Scientist: The target is an HMA domain-containing protein from a Nitrospirota bacterium.

Target sequence: MALTVGLAVFQPAGASHAAMERVPVMLTGPGCDTHENELSKALLTLQGVNAAHFHRIPDHVLVDITVGMITPEELVQHLNTAATSWQCRAEIMQSCITAPPAPQTRKDAP

Starting binder: SHIIEELKEYFEKYKDRMSEKDKEEMERLLYIMEEVYEESEEPESYLRNDKFQDAIHYAQYIIWKAKKNQ

Predicted complex (target, then binder):
Amino acid sequence: MALTVGLAVFQPAGASHAAMERVPVMLTGPGCDTHENELSKALLTLQGVNAAHFHRIPDHVLVDITVGMITPEELVQHLNTAATSWQCRAEIMQSCITAPPAPQTRKDAP
Amino acid sequence: SHIIEELKEYFEKYKDRMSEKDKEEMERLLYIMEEVYEESEEPESYLRNDKFQDAIHYAQYIIWKAKKNQ
């Protein structure tokens, strides 16, 4: 009896502390709106995808993933396997914050 | 925060290529980011805030669109 109770010890809070990342995936193409349900299902079947949020940013789905279970690149690659048949393409746009050699250090004051 | 300041620099750099709507949205998004940053109680905790994250990504999209305009 005690062993079964011990197994129910506890949804480990660690799952909620596992590193989660919200990945912005840009969607381009006329089929992205009309096949939104299919895109959502395709995303949510992937291990490591916890949620998909449409309509938070124009032309994007924000995908919550568990770091280590799937990478953003794998996410987009899998999504495109299905999305292109719906005239929709997914990509992660390049972040402007990390790309250019910043005018670094703001020397400014304001 | 360096992220917010960096986005402000990109906003000024590409502002002339933005629609009026996108400029207004950029100002709103920067305000949201500042507010979340100022209210954060722990170092870097603002980076996990959904409003901050969504605002960064939306701002980056507006800048990305502006960079593609001639």
């Amino acid at each position: 009896m005690a062993l079964t109770v011990g197994l129910a010890v506890f949804q480990p809070a660690g799952a909620s502390h596992a590193a989660m990342e919200r990945v912005p995936v840009m969607l381009t193409g006329p089929g992205c709106d009309t096949h939104e349900n299919e895109l959502s299902k395709a995303l949510l079947t992937l291990q490591g995808v916890n949620a998909a949020h449409f309509h938070r940013i124009p032309d994007h789905v924000l995908v919550d993933i568990t770091v280590g279970m799937i990478t953003p690149e794998e996410l987009v690659q899998h999504l495109n396997t299905a999305a292109t048949s719906w005239q929709c393409r997914a990509e992660i746009m390049q972040s402007c914050i990390t790309a250019p050699p910043a005018p670094q250090t703001r020397k400014d004051a304001p | 925060s360096h992220i917010i300041e960096e986005l402000k620099e990109y906003f000024e750099k590409y502002k002339d290529r933005m629609s009026e709507k996108d400029k207004e949205e950029m100002e709103r998004l920067l305000y949201i980011m500042e507010e979340v940053y100022e209210e954060s109680e722990e170092p870097e905790s603002y980076l996990r805030n959904d409003k901050f994250q969504d605002a960064i990504h939306y701002a980056q999209y507006i800048i990305w669109k502006a960079k593609k305009n001639q």

All structures and binding effects here come from computation rather than measurement.

What happens with binder mutations Glu6 to Asp, Tyr10 to Trp and Gln60 to Phe?

Colleague: Predicted affinity is far lower. Originally, Glu6 touches target Ile97, Tyr10 hydrogen-bonds to the target's Cys96 backbone, and Gln60 to target Ser95. The mutant cannot be placed reliably, so its contacts are unknown and no single mutation takes the blame.

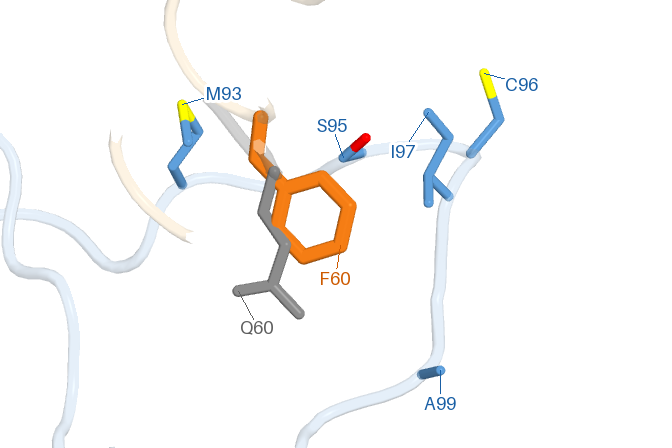
Gln60 to Phe near target Ser95, Cys96 and Ile97, with the old side chain gray, the new orange and target residues blue. These views use one predicted model apiece and draw its polar contacts as dashes; the description keeps to bonds found in a majority of the models.

Scientist: And Gln60 to Asn alone?

Colleague: The modelled interface deteriorates. The shorter amide, on helix 3, bonds to the backbone of target Cys96 and Ile97 but gives up the Ser95 hydrogen bond. Binder Tyr61 also loses target Met26 and Asp59. The new bonds apparently do not repay those losses.

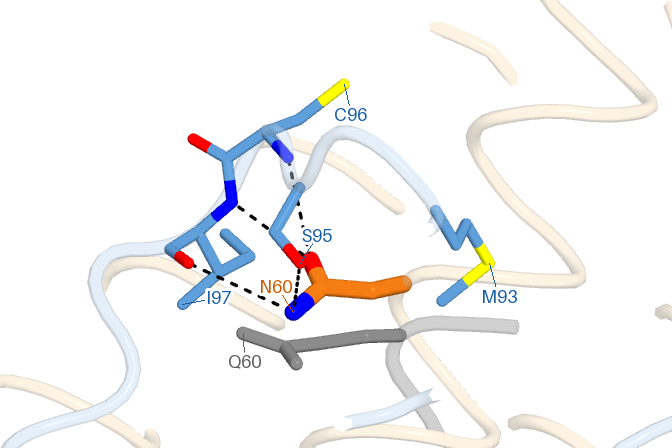
Gln60 to Asn beside target Met93, Ser95, Cys96 and Ile97.

Scientist: What if His2 to Tyr accompanies Gln60 to Asn?

Colleague: Predicted affinity is again lower than the starting binder's. Position 2, in helix 1, makes no lasting target contact with either ring, and Asn60 trades hydrogen bonds as before.

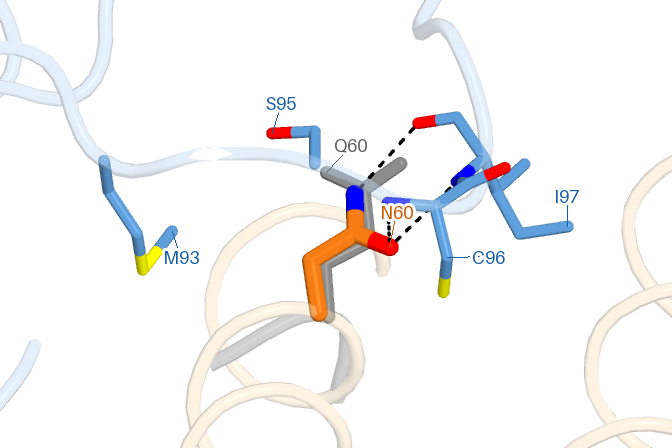
Gln60 to Asn in superimposed binders, near target Ser95, Cys96 and Ile97.

Scientist: How about Glu9 to Asp?

Colleague: The modelled interface is about as good as before. This helix 1 residue keeps its charge and stays clear of the target, and the starting binder remains the incumbent.

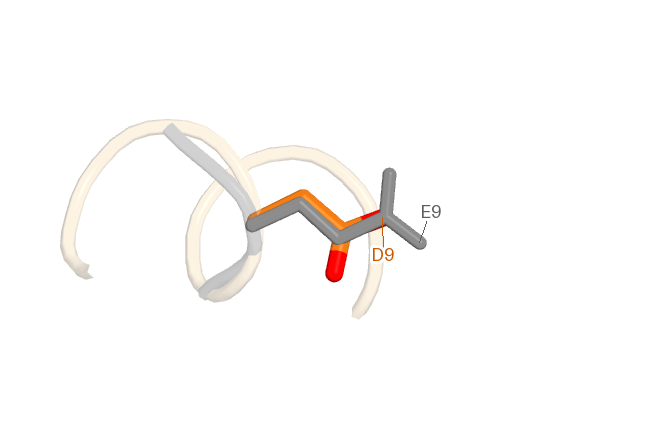
Glu9 to Asp, with no target residue nearby.

Scientist: What about Glu6 to Gln, His57 to Phe and Gln60 to Asn?

Colleague: The modelled interface improves, making this mutant the incumbent. On helix 3, His57 touched only target Pro24, whereas Phe also reaches target Arg22, Leu62 and Ala99. Gln6 still rests against target Ile97. Since Asn60 alone is unfavorable, the broader hydrophobic packing plausibly outweighs it, though removing the charge at position 6 could contribute.

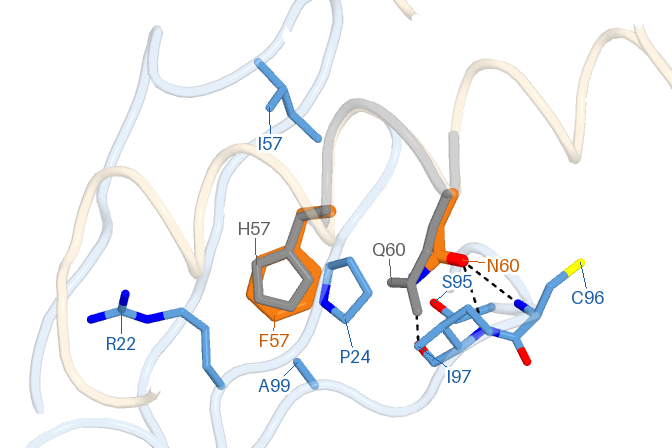
His57 to Phe and Gln60 to Asn near target Arg22, Pro24, Ser95 and Ile97.

Scientist: Does Lys23 to Arg matter?

Colleague: Predicted affinity is essentially unchanged, so Lys stays. Both side chains are positive, and neither engages the target from helix 2.

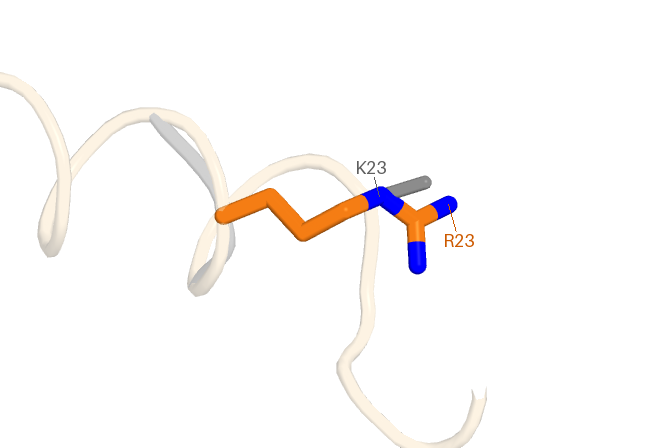
Lys23 to Arg, with no target residue in range.

Scientist: And Asp54 to Asn with Trp64 to Met?

Colleague: That mutant is less likely to bind, by the model. On helix 3, Asp54's salt bridge to target Arg56 gives way to hydrogen bonds with target Arg22 and Arg56. Trp64 covered target Met26 and Met93, while Met lies against target Gln94 and Cys96. Losing either the charge or the broad ring could be responsible.

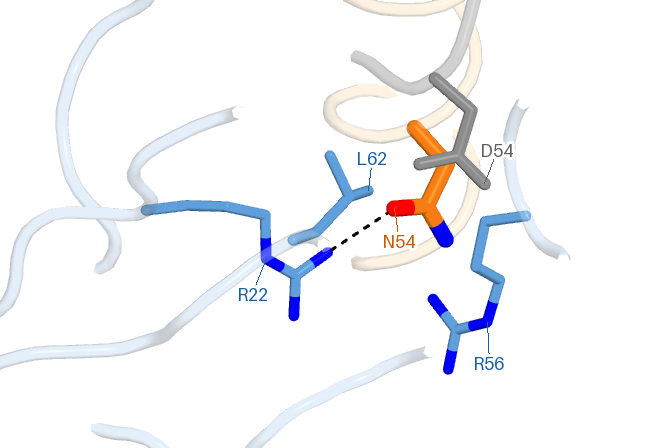
Asp54 to Asn beside target Arg22, Arg56 and Leu62.

Scientist: What does Asn60 to Asp do?

Colleague: Predicted affinity is higher, and Asp60 joins the incumbent. It restores the hydrogen bond to target Ser95, keeps one to the Cys96 backbone and adds contact with Met93. The binder shifts, and its Asp54 regains a salt bridge to target Arg22. A carboxylate is a good partner for a serine hydroxyl, which may explain the gain.

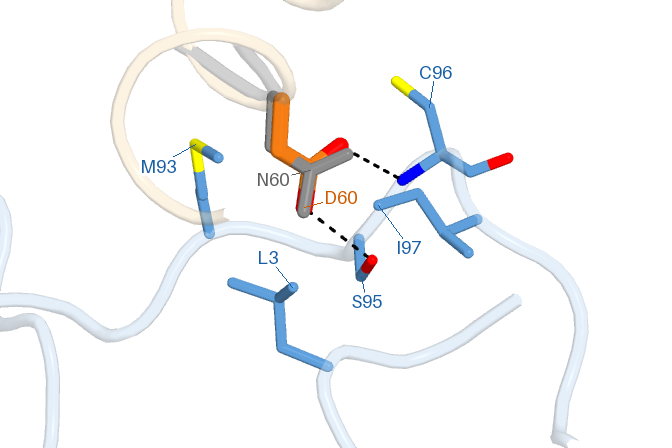
Asn60 to Asp among target Met93, Ser95, Cys96 and Ile97.

Scientist: Suppose Glu44 to Gly, Arg48 to Glu and Asp60 to Asn come together?

Colleague: The modelled interface deteriorates. Loop positions 44 and 48 at most graze the target, before or after. The bond to target Ser95 disappears, as does binder Asp54's bridge to target Arg22. That points toward Asn60, although the loop mutations may share the cost.

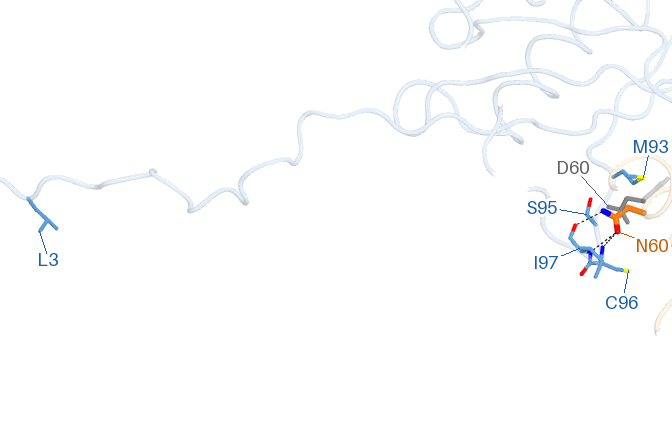
Asp60 to Asn near target Met93, Ser95, Cys96 and Ile97.

Scientist: How do Tyr46 to Ile and Tyr61 to Ser fare?

Colleague: Predicted affinity stays about level, and the incumbent stands. Loop residue 46 has no stable target contact either way. Tyr61 lies against target Met26, Pro58, His60 and Met93 and hydrogen-bonds to Asp59, whereas Ser only brushes that patch. The binder shifts and its Trp64 picks up target Glu91 and Ile92, perhaps compensating.

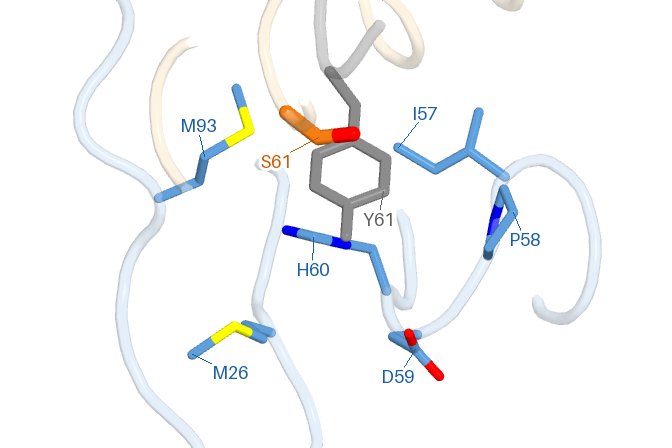
Tyr61 to Ser facing target Met26, Pro58, Asp59, His60 and Met93.

Scientist: And Tyr10 to Leu with Asn49 to Ser?

Colleague: By the model, this mutant is more likely to bind, and both mutations enter the incumbent. Leu10, in helix 1, stays against target Cys96 without tyrosine's hydrogen bond, while loop residue 49 remains off the interface. The binder shifts, so a smaller hydrophobic side chain may seat it better, but the two mutations' effects cannot be separated.

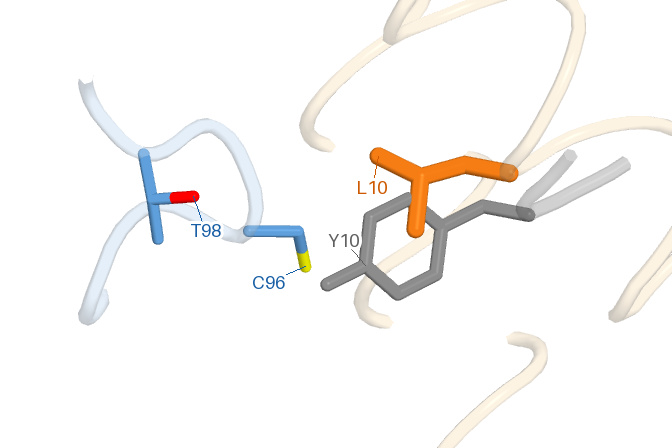
Tyr10 to Leu beside target Cys96 and Thr98.

Scientist: What about Tyr46 to Val?

Colleague: Predicted affinity is lower. Neither residue holds on to the target, and binder Asp50 even gains a salt bridge to target Arg56, so the contacts do not explain it.

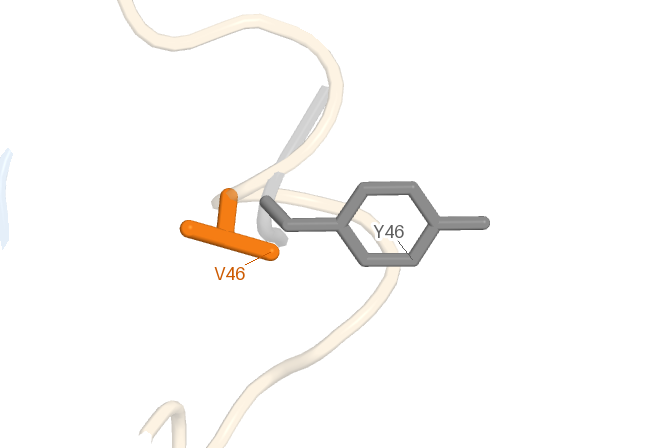
Tyr46 to Val, with no target residue close by.

Scientist: And the binder's Leu7 to Val?

Colleague: The modelled interface holds steady, so Leu stays. The smaller side chain still reaches target Ile97 from helix 1, which seems sufficient.

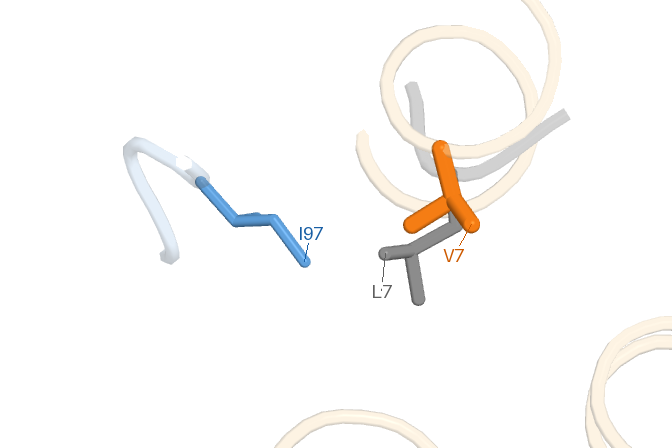
Leu7 to Val next to target Ile97.

Scientist: What comes of Tyr61 to Phe?

Colleague: It is about as likely to bind, by the model, and Tyr is retained. Phe covers much the same patch without the hydrogen bond to target Asp59, suggesting that the hydroxyl adds little.

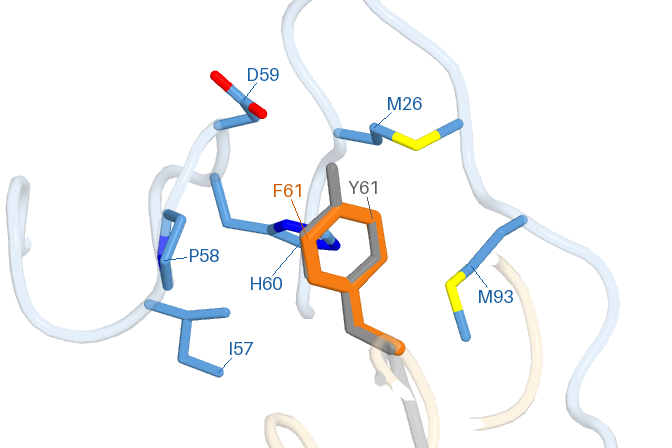
Tyr61 to Phe near target Met26, Pro58, Asp59, His60 and Met93.

Scientist: How about Gln6 to Tyr?

Colleague: Predicted affinity hardly moves, leaving the incumbent in place. In it, Gln6 hydrogen-bonds to target Thr98. Tyr drops those bonds but still touches target Ile97, so they appear dispensable.

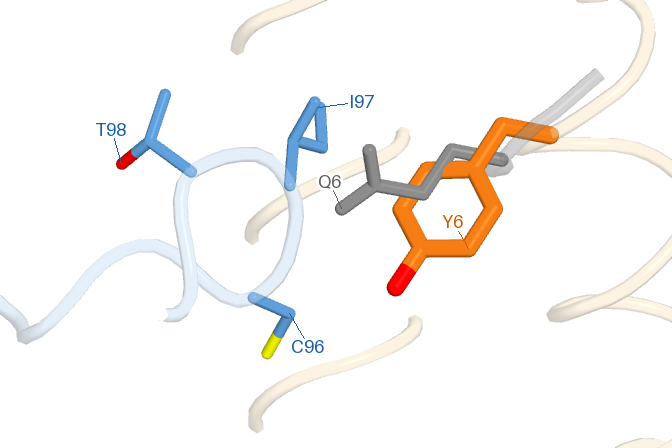
Gln6 to Tyr beside target Cys96, Ile97 and Thr98.

Scientist: And Phe57 to Met with Asp60 to His?

Colleague: The modelled interface deteriorates sharply. Met57 keeps contact with target Arg22 and Pro24 and adds Leu62, but the new histidine touches only target Ile97, losing the bonds to Ser95 and Cys96. The binder shifts, and its Trp64 leaves target Met93. A ring probably fits poorly at position 60, though Met57 may also be costly.

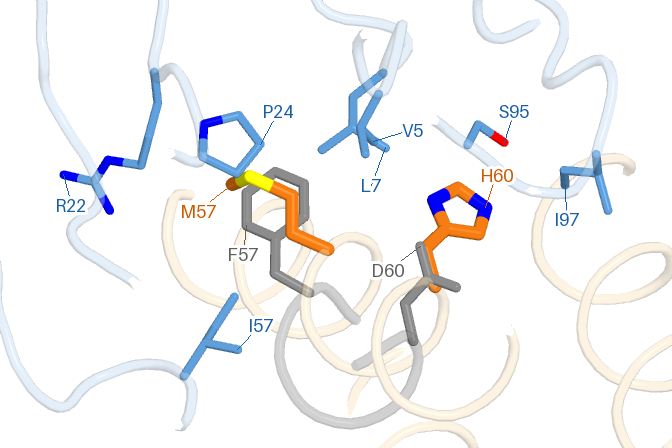
Phe57 to Met and Asp60 to His near target Arg22, Pro24, Ser95 and Ile97.

Scientist: Which design is best overall?

Colleague: The incumbent carrying Glu6 to Gln, Tyr10 to Leu, Asn49 to Ser, His57 to Phe and Gln60 to Asp. Its predicted affinity is far higher than the starting binder's, and its interface is modelled with confidence.

Final binder: SHIIEQLKELFEKYKDRMSEKDKEEMERLLYIMEEVYEESEEPESYLRSDKFQDAIFYADYIIWKAKKNQ

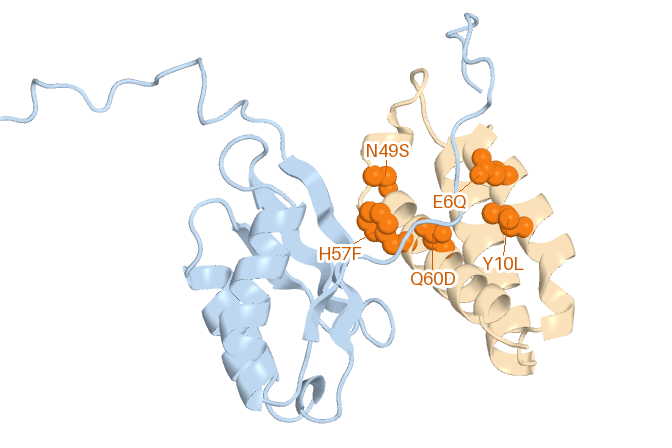
The final complex, with the target pale blue, the binder pale orange and mutated side chains as orange spheres.

Scientist: What does this target want from a binder?

Colleague: The predictions favor an interface carried by helix 3. The clearest preference is Asp over Asn at position 60, where it bonds to target Ser95 and the Cys96 backbone. Acids at 50 and 54 meet target Arg22, with 54 also reaching Arg56. Phe57 covers target Pro24, and Trp64 covers target Met26 and Met93, although support for 54, 57 and 64 comes only from combined mutations, and 50 is never varied. On helix 1, modest hydrophobic side chains at 7 and 10 suit target Ile97 and Cys96. Positions 6 and 61 tolerate change despite their contacts.

The predictions disfavor Val at 46 and, judging from combined mutants, rings at 60 or losing Asp54 and Trp64 together.